The target is an archaeal protein containing an ArnR1-like winged helix-turn-helix domain. Its site is a mostly helical surface that mixes hydrophobic and charged side chains.

Target sequence: MNIRLEENGELPATKPGVSRRRRSWHDILLRILKTAQKGERKTRMMKAVGMSYSQLMRYLSALKEADFISEKSGVWKTTKKGFHVIEACEICQRLVEEVS

Starting binder, a 77-residue minibinder: SRQLEAILLQFLLFEVLLIFFKAKKEEGNEGKREKLKEKFKKLVEKVVKKLEEVFPGNPKLKKLVKKLVEVFEKIIQ

Folding the sequences together gives this model.
Amino acid sequence: MNIRLEENGELPATKPGVSRRRRSWHDILLRILKTAQKGERKTRMMKAVGMSYSQLMRYLSALKEADFISEKSGVWKTTKKGFHVIEACEICQRLVEEVS
Amino acid sequence: SRQLEAILLQFLLFEVLLIFFKAKKEEGNEGKREKLKEKFKKLVEKVVKKLEEVFPGNPKLKKLVKKLVEVFEKIIQ
């Protein structure tokens, strides 16, 4: 699964450095969680995030295992814990802006 | 180098999320899960300490960091 491992960790990590034009796993994870906040089906998420079915399913599987997203009858919805991940990421972005 | 420190802060926060994913994966292994929670707390302490050293006396920064710690604690429950 392409979001599981980098070195010896569970999720791929981006290298330190300059701003990127390519999607990182962090950006992808955040976009998936935001898209699913009110519940969403896989095909709509594929289009909204811009990824293939197999790529999306890898992220959804890892997010579900972590309890950041849940699935019921084909509808994927960000959990309360997943919302807190969104919140943490947004605060991190504001911290970066404040110190830049 | 404030730009470099902002980049470092972002990567430290990525590591916090990675620690959480690892802790969730180790559900059912309480010994390893507790070690990951301890690593999470130490990383947060390092981030807070670093921000206080580099940007002392910035009340907006202090408020954001306090809020972030509260949110992280909700995530690890």

The binder's first helix lies across the target's Trp25, His26 and Phe68, while its third follows the target from His84 to Val99. Every structure and binding effect here is computed, not measured. Each mutant changes the baseline, the best binder so far.

With a budget only for predicted gains, does R2Q/L9F qualify? It doesn't; predicted binding is flat. On the first helix, Phe9 adds a contact with the target's Leu95, and Gln2 grazes Val99 as arginine did. The binder shifts without benefit, and the baseline stays.

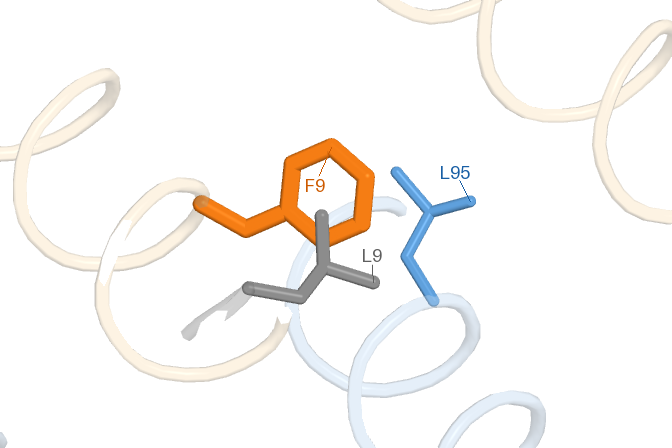
L9F beside the target's Leu95, with the old side chain gray, the new one orange and target residues blue. Only one of the repeated predictions is pictured each time, with dashes for its possible hydrogen bonds; the text goes by what most predictions agree on, which may be fewer bonds.

Should K24R/K60R be a priority? Not particularly; modelled binding is about the same. Both changes preserve positive charge. Arg60, on the third helix, keeps the salt bridge to the target's Glu98, while Arg24, on the first, loses lysine's contact with Ala66. Neither is kept.

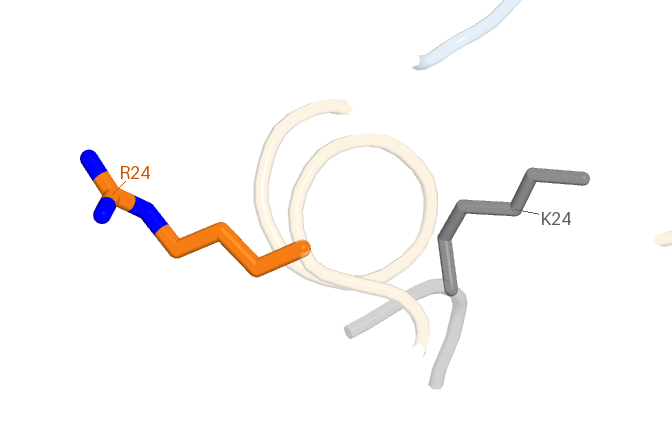
K24R with the old binder overlaid on the new pose, and no target residue near enough to draw.

What happens when the binder carries L64K? Predicted binding deteriorates, so leucine stays. This third-helix leucine rests against the target's Arg94 and Leu95, whereas the mutant cannot be placed reliably. A positive charge probably suits neither neighbor.

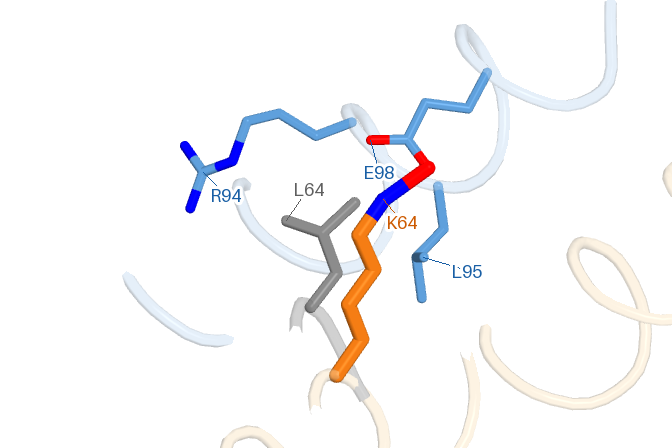
L64K with the target's Arg94, Leu95 and Glu98.

Does K74R earn a place in the budget? It doesn't; computed binding holds level. Near the third helix's end, either long, positive side chain leans on the target's His84. The baseline keeps lysine.

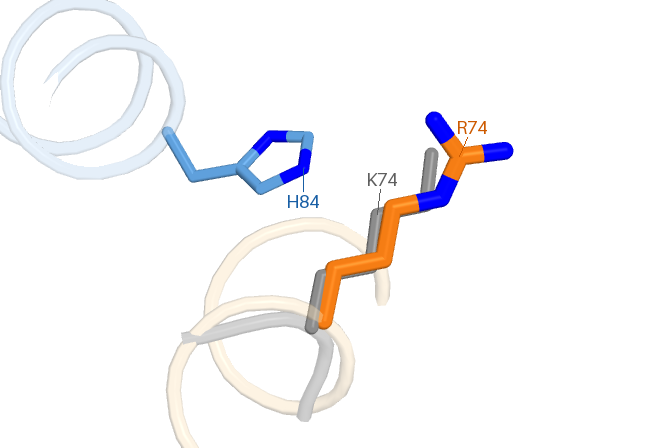
K74R with the target's His84.

Is F20A worth prioritizing? Yes; predicted binding rises, and it becomes the baseline. The first-helix phenylalanine lay against the target's Phe68 and Lys81, while alanine only brushes Phe68. Removing the ring may let the helix settle differently: the binder's Arg2 gains the target's Val99 and Ser100, and Leu13 gains Cys89, although some contacts around Trp25 disappear.

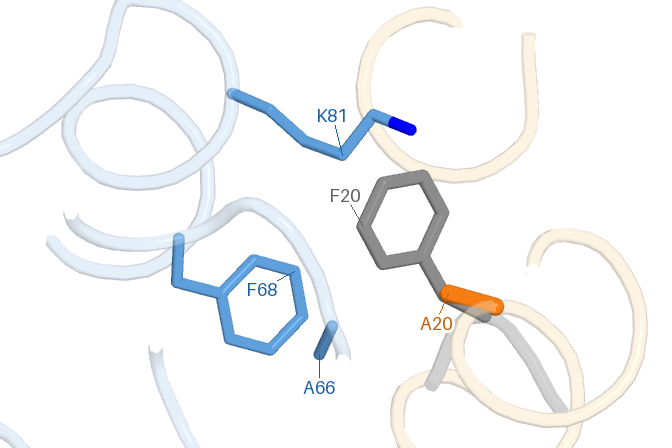
F20A with the target's Ala66, Phe68 and Lys81.

How does the binder fare with F14Y? Modelled binding weakens, and phenylalanine stays. Tyrosine keeps this first-helix position against the target's Trp25 and adds His26, so the contacts do not explain the decline.

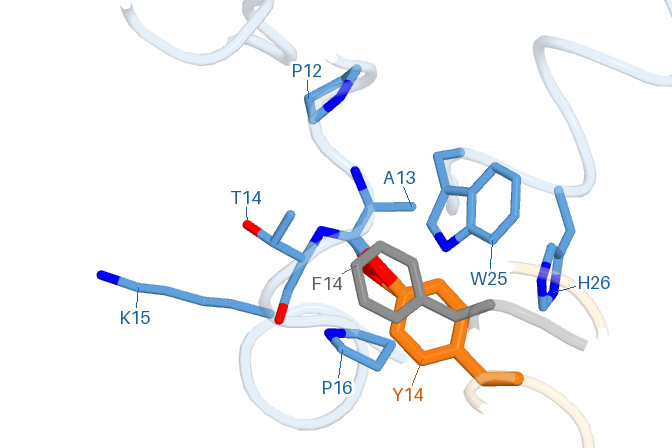
F14Y with target residues including Pro12, Trp25 and His26.

On a tight budget, does I75V qualify? It doesn't; predicted binding drops sharply. The binder's Ile75 fits against the target's Phe68, His84 and Val85, and with valine no dependable pose emerges. One extra carbon seems important for anchoring the third helix, so isoleucine remains.

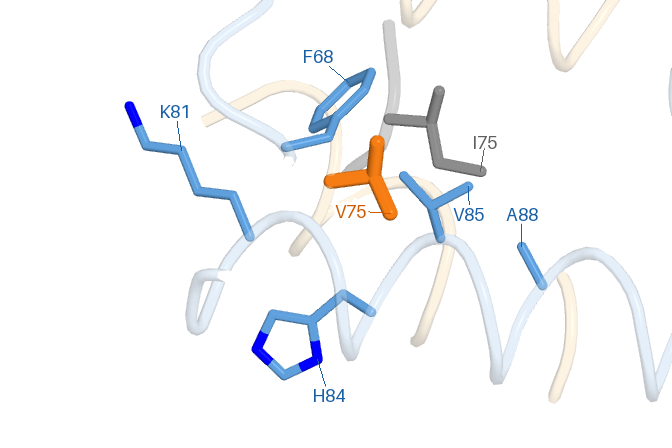
I75V with the target's Phe68, Lys81, His84, Val85 and Ala88.

Should R2S/L68A go to the front of the queue? No; computed binding falls steeply, and both are dropped. The binder's Arg2 touched the target's Val99 and Ser100, and its third-helix Leu68 covered Ala88, Ile91 and Cys92. The mutant has no convincing placement. A hydrophobic gap at position 68 is a plausible cause, but neither change is tested alone.

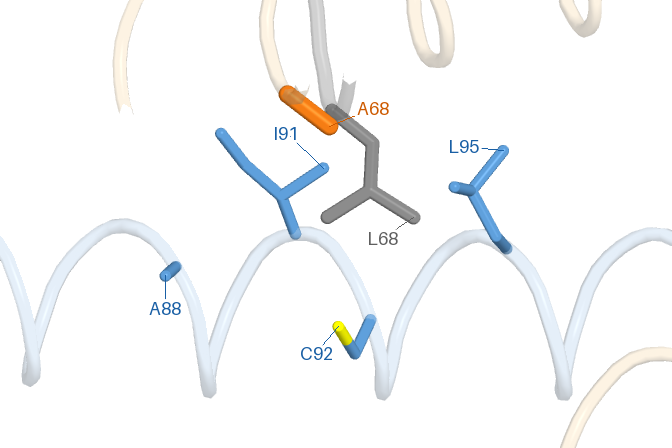
L68A with the target's Ala88, Ile91, Cys92 and Leu95.

What follows from Q10R/L13K/L18A/K22R? Predicted binding improves, and all four first-helix changes enter the baseline. Lys13 retains leucine's contacts with the target's Cys89 and Cys92 and adds a salt bridge to Asp27. Position 10 moves from the target's His26 to Val96, while 18 and 22 make no lasting contact before or after. Lysine's greasy stem and charged tip look well matched here, though the credit belongs to the group.

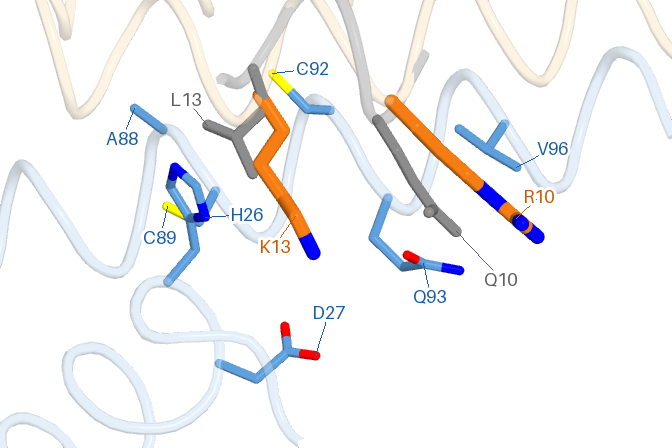
L13K and Q10R with target residues including His26, Asp27, Cys89, Cys92 and Val96.

Does V71I merit the expense? It doesn't; modelled binding goes down, and valine stays. Both side chains reach from the third helix to the target's His84, Glu87, Ala88 and Ile91. The unchanged contacts offer no explanation, though crowding is possible.

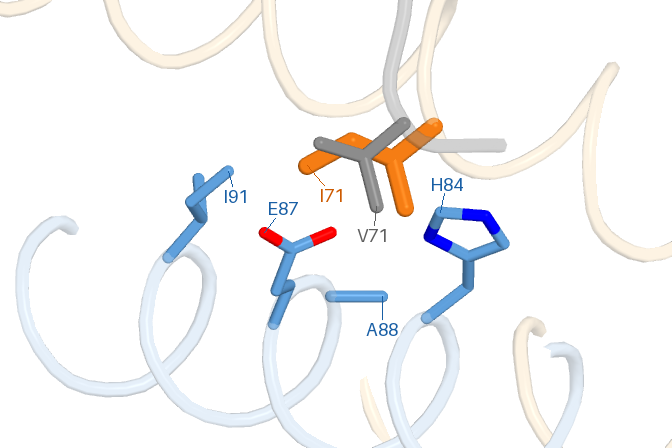
V71I with the target's His84, Glu87, Ala88 and Ile91.

Should K24A be high on the list? Yes; predicted binding rises, and the baseline takes it. Alanine keeps the contact with the target's Ala66 while removing a positive charge near its Lys81. Relief of repulsion is a likely reason, consistent with the lack of gain in the earlier arginine mutant.

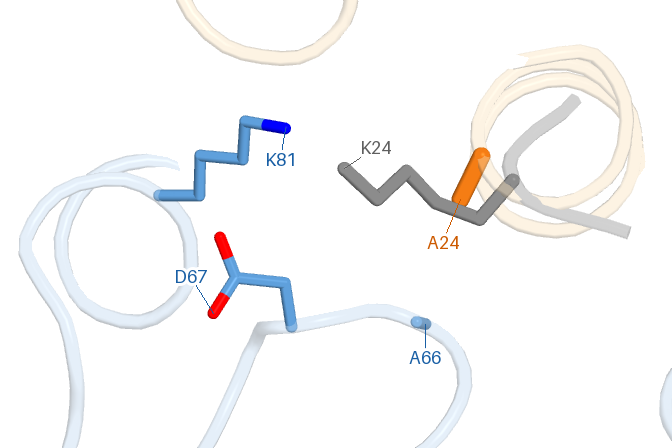
K24A with the target's Ala66, Asp67 and Lys81.

What does K13L/F40L do? Computed binding deteriorates, and neither is adopted. Leu13 keeps the target's Cys92 and gains Ala88 and Cys89, but loses His26 and cannot pair with Asp27. Position 40, on the second helix, stays clear of the target. This hints that position 13 prefers lysine, although an effect of F40L on the fold remains possible.

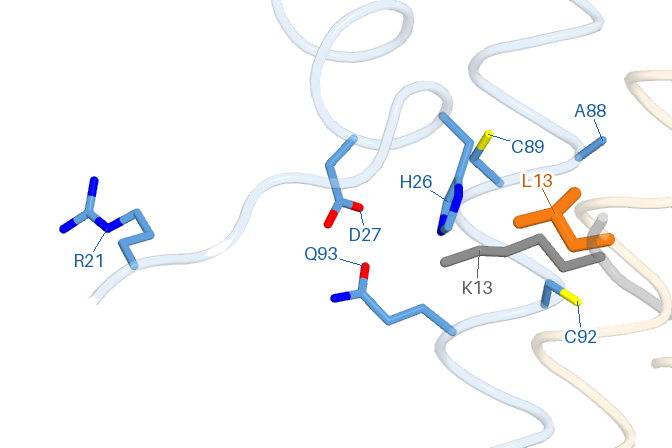
K13L with target residues including His26, Asp27, Ala88, Cys89 and Cys92.

Is A6Y/L17A/F21Y/I75V a good use of the budget? No; predicted binding falls a long way, and the baseline stands. Tyr6 loses alanine's light contacts around the target's Val99, and Ala17 gives up Trp25, His26 and Cys89. Tyr21 hydrogen-bonds to the target's Met1 backbone but leaves Leu29 and Phe68. Val75 also loses Phe68, and since that change was very costly alone, the others cannot be judged separately.

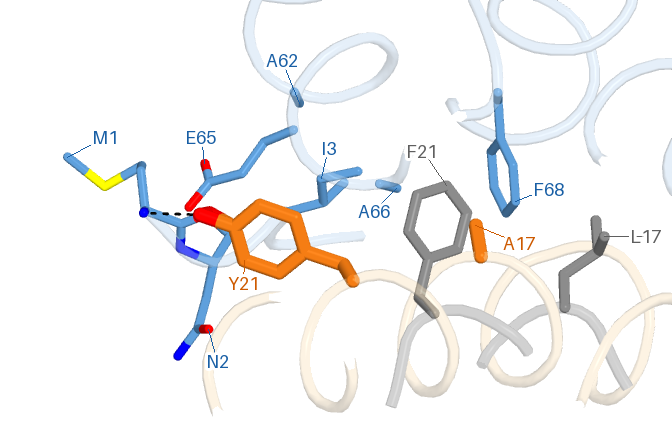
F21Y and L17A with target residues including Met1, Asn2, Ala62, Ala66 and Phe68.

Does R10L/F14E/A24P/F55Y deserve priority? No; modelled binding falls, and none is kept. Leu10 holds the target's Val96 and adds Arg23, and Tyr55, in a binder loop, adds a hydrogen bond to the Val99 backbone. Glu14 forms a salt bridge with the target's Arg22 but abandons Pro12 and Trp25, while Pro24 leaves Ala66. Lost hydrophobic contact, or proline straining the helix, may outweigh the polar gains.

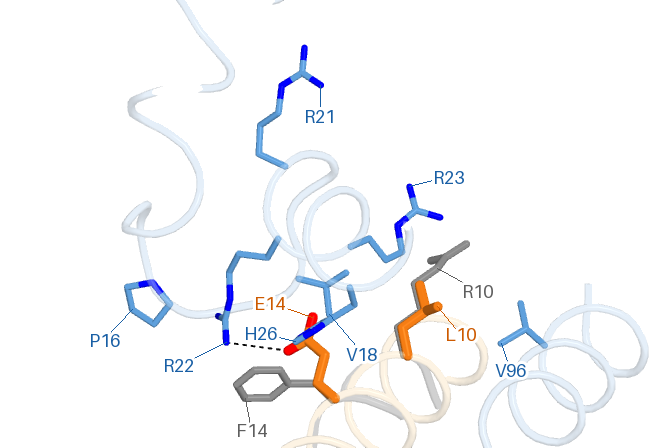
F14E and R10L with target residues including Arg22, Arg23, His26 and Val96.

What is the effect of R10L/L17S/A18G/K25V? Predicted binding deteriorates greatly, so the baseline stays. Leu10 loses the target's Val96, and Ser17 loses Trp25, His26 and Cys89. Binder positions 18 and 25 have no stable contacts either way. Serine may be too small and glycine may loosen the first helix, but the causes cannot be separated.

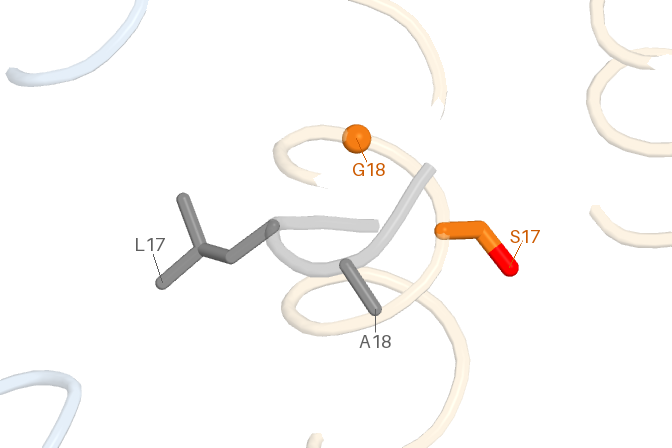
L17S and A18G with the old binder overlaid on the new pose, and no target residue near enough to draw.

Does F14I/F55R make the cut for spending? It doesn't; computed binding is essentially flat. Ile14 keeps the target's His26 but loses Pro12 and Trp25. Arg55 still lies against the target's Val99 and adds a hydrogen bond to its backbone. The effects may offset each other, and neither change is carried forward.

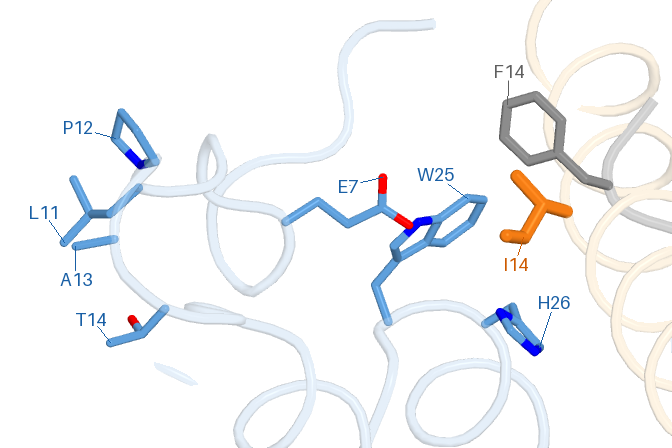
F14I with target residues including Pro12, Trp25 and His26.

Should A6I/L17T be prioritized? Yes; predicted binding rises, and both join the baseline. Thr17 gives up leucine's contact with the target's Cys89 but keeps Trp25 and His26, adding a hydrogen bond to the histidine. The binder's Lys13 also gains a backbone hydrogen bond to His26, while Ile6, like alanine, only skims Val99 and Ser100. Threonine's pairing of methyl and hydroxyl may suit this spot, though its contribution is not isolated.

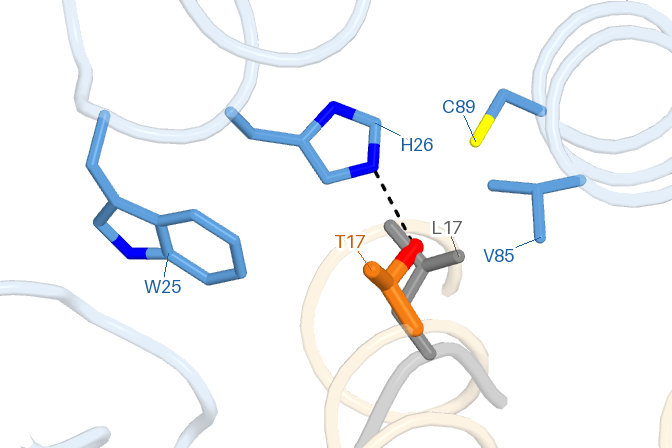
L17T with the target's Trp25, His26, Val85 and Cys89.

This mutant is the best overall, predicted to bind far better than the starting binder through a confidently modelled interface. It carries A6I/Q10R/L13K/L17T/L18A/F20A/K22R/K24A.

Final sequence: SRQLEIILLRFLKFEVTAIAFRAAKEEGNEGKREKLKEKFKKLVEKVVKKLEEVFPGNPKLKKLVKKLVEVFEKIIQ

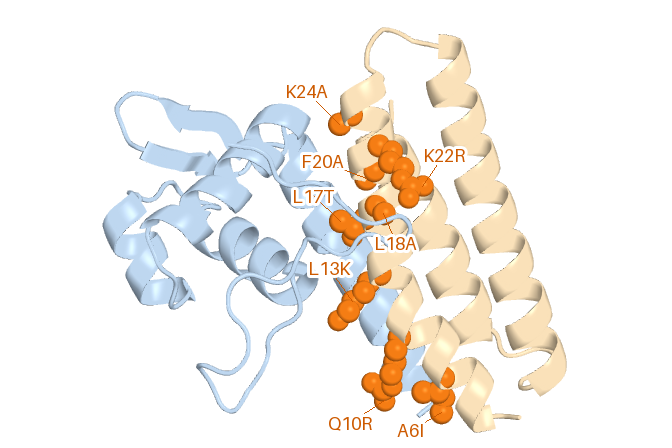
The final complex, with the target pale blue, the binder pale orange and side chains that differ from the start as orange spheres.

The predictions favor a closely fitted hydrophobic face on the binder's third helix. Leu64 lies against the target's Leu95, Leu68 against Ala88 and Cys92, Val71 against Ala88 and Ile91, and Ile75 against Phe68, His84 and Val85. Avoid lysine at 64, extra bulk at 71 and a shorter side chain at 75, and probably at 68.

On the first helix, they favor small side chains at 20 and 24, with no positive charge near the target's Lys81. Phe21 covers the target's Leu29, Ala66 and Phe68, and position 14, beside Trp25, does better with phenylalanine than tyrosine. Lys13 and Thr17 offer the target's Asp27 and His26 both nonpolar surface and polar partners, though the evidence for them comes from combined changes. Alanine and serine at 17 appear only in mutants with much weaker predicted binding. Throughout, be wary of giving up an existing hydrophobic fit just to add a polar contact.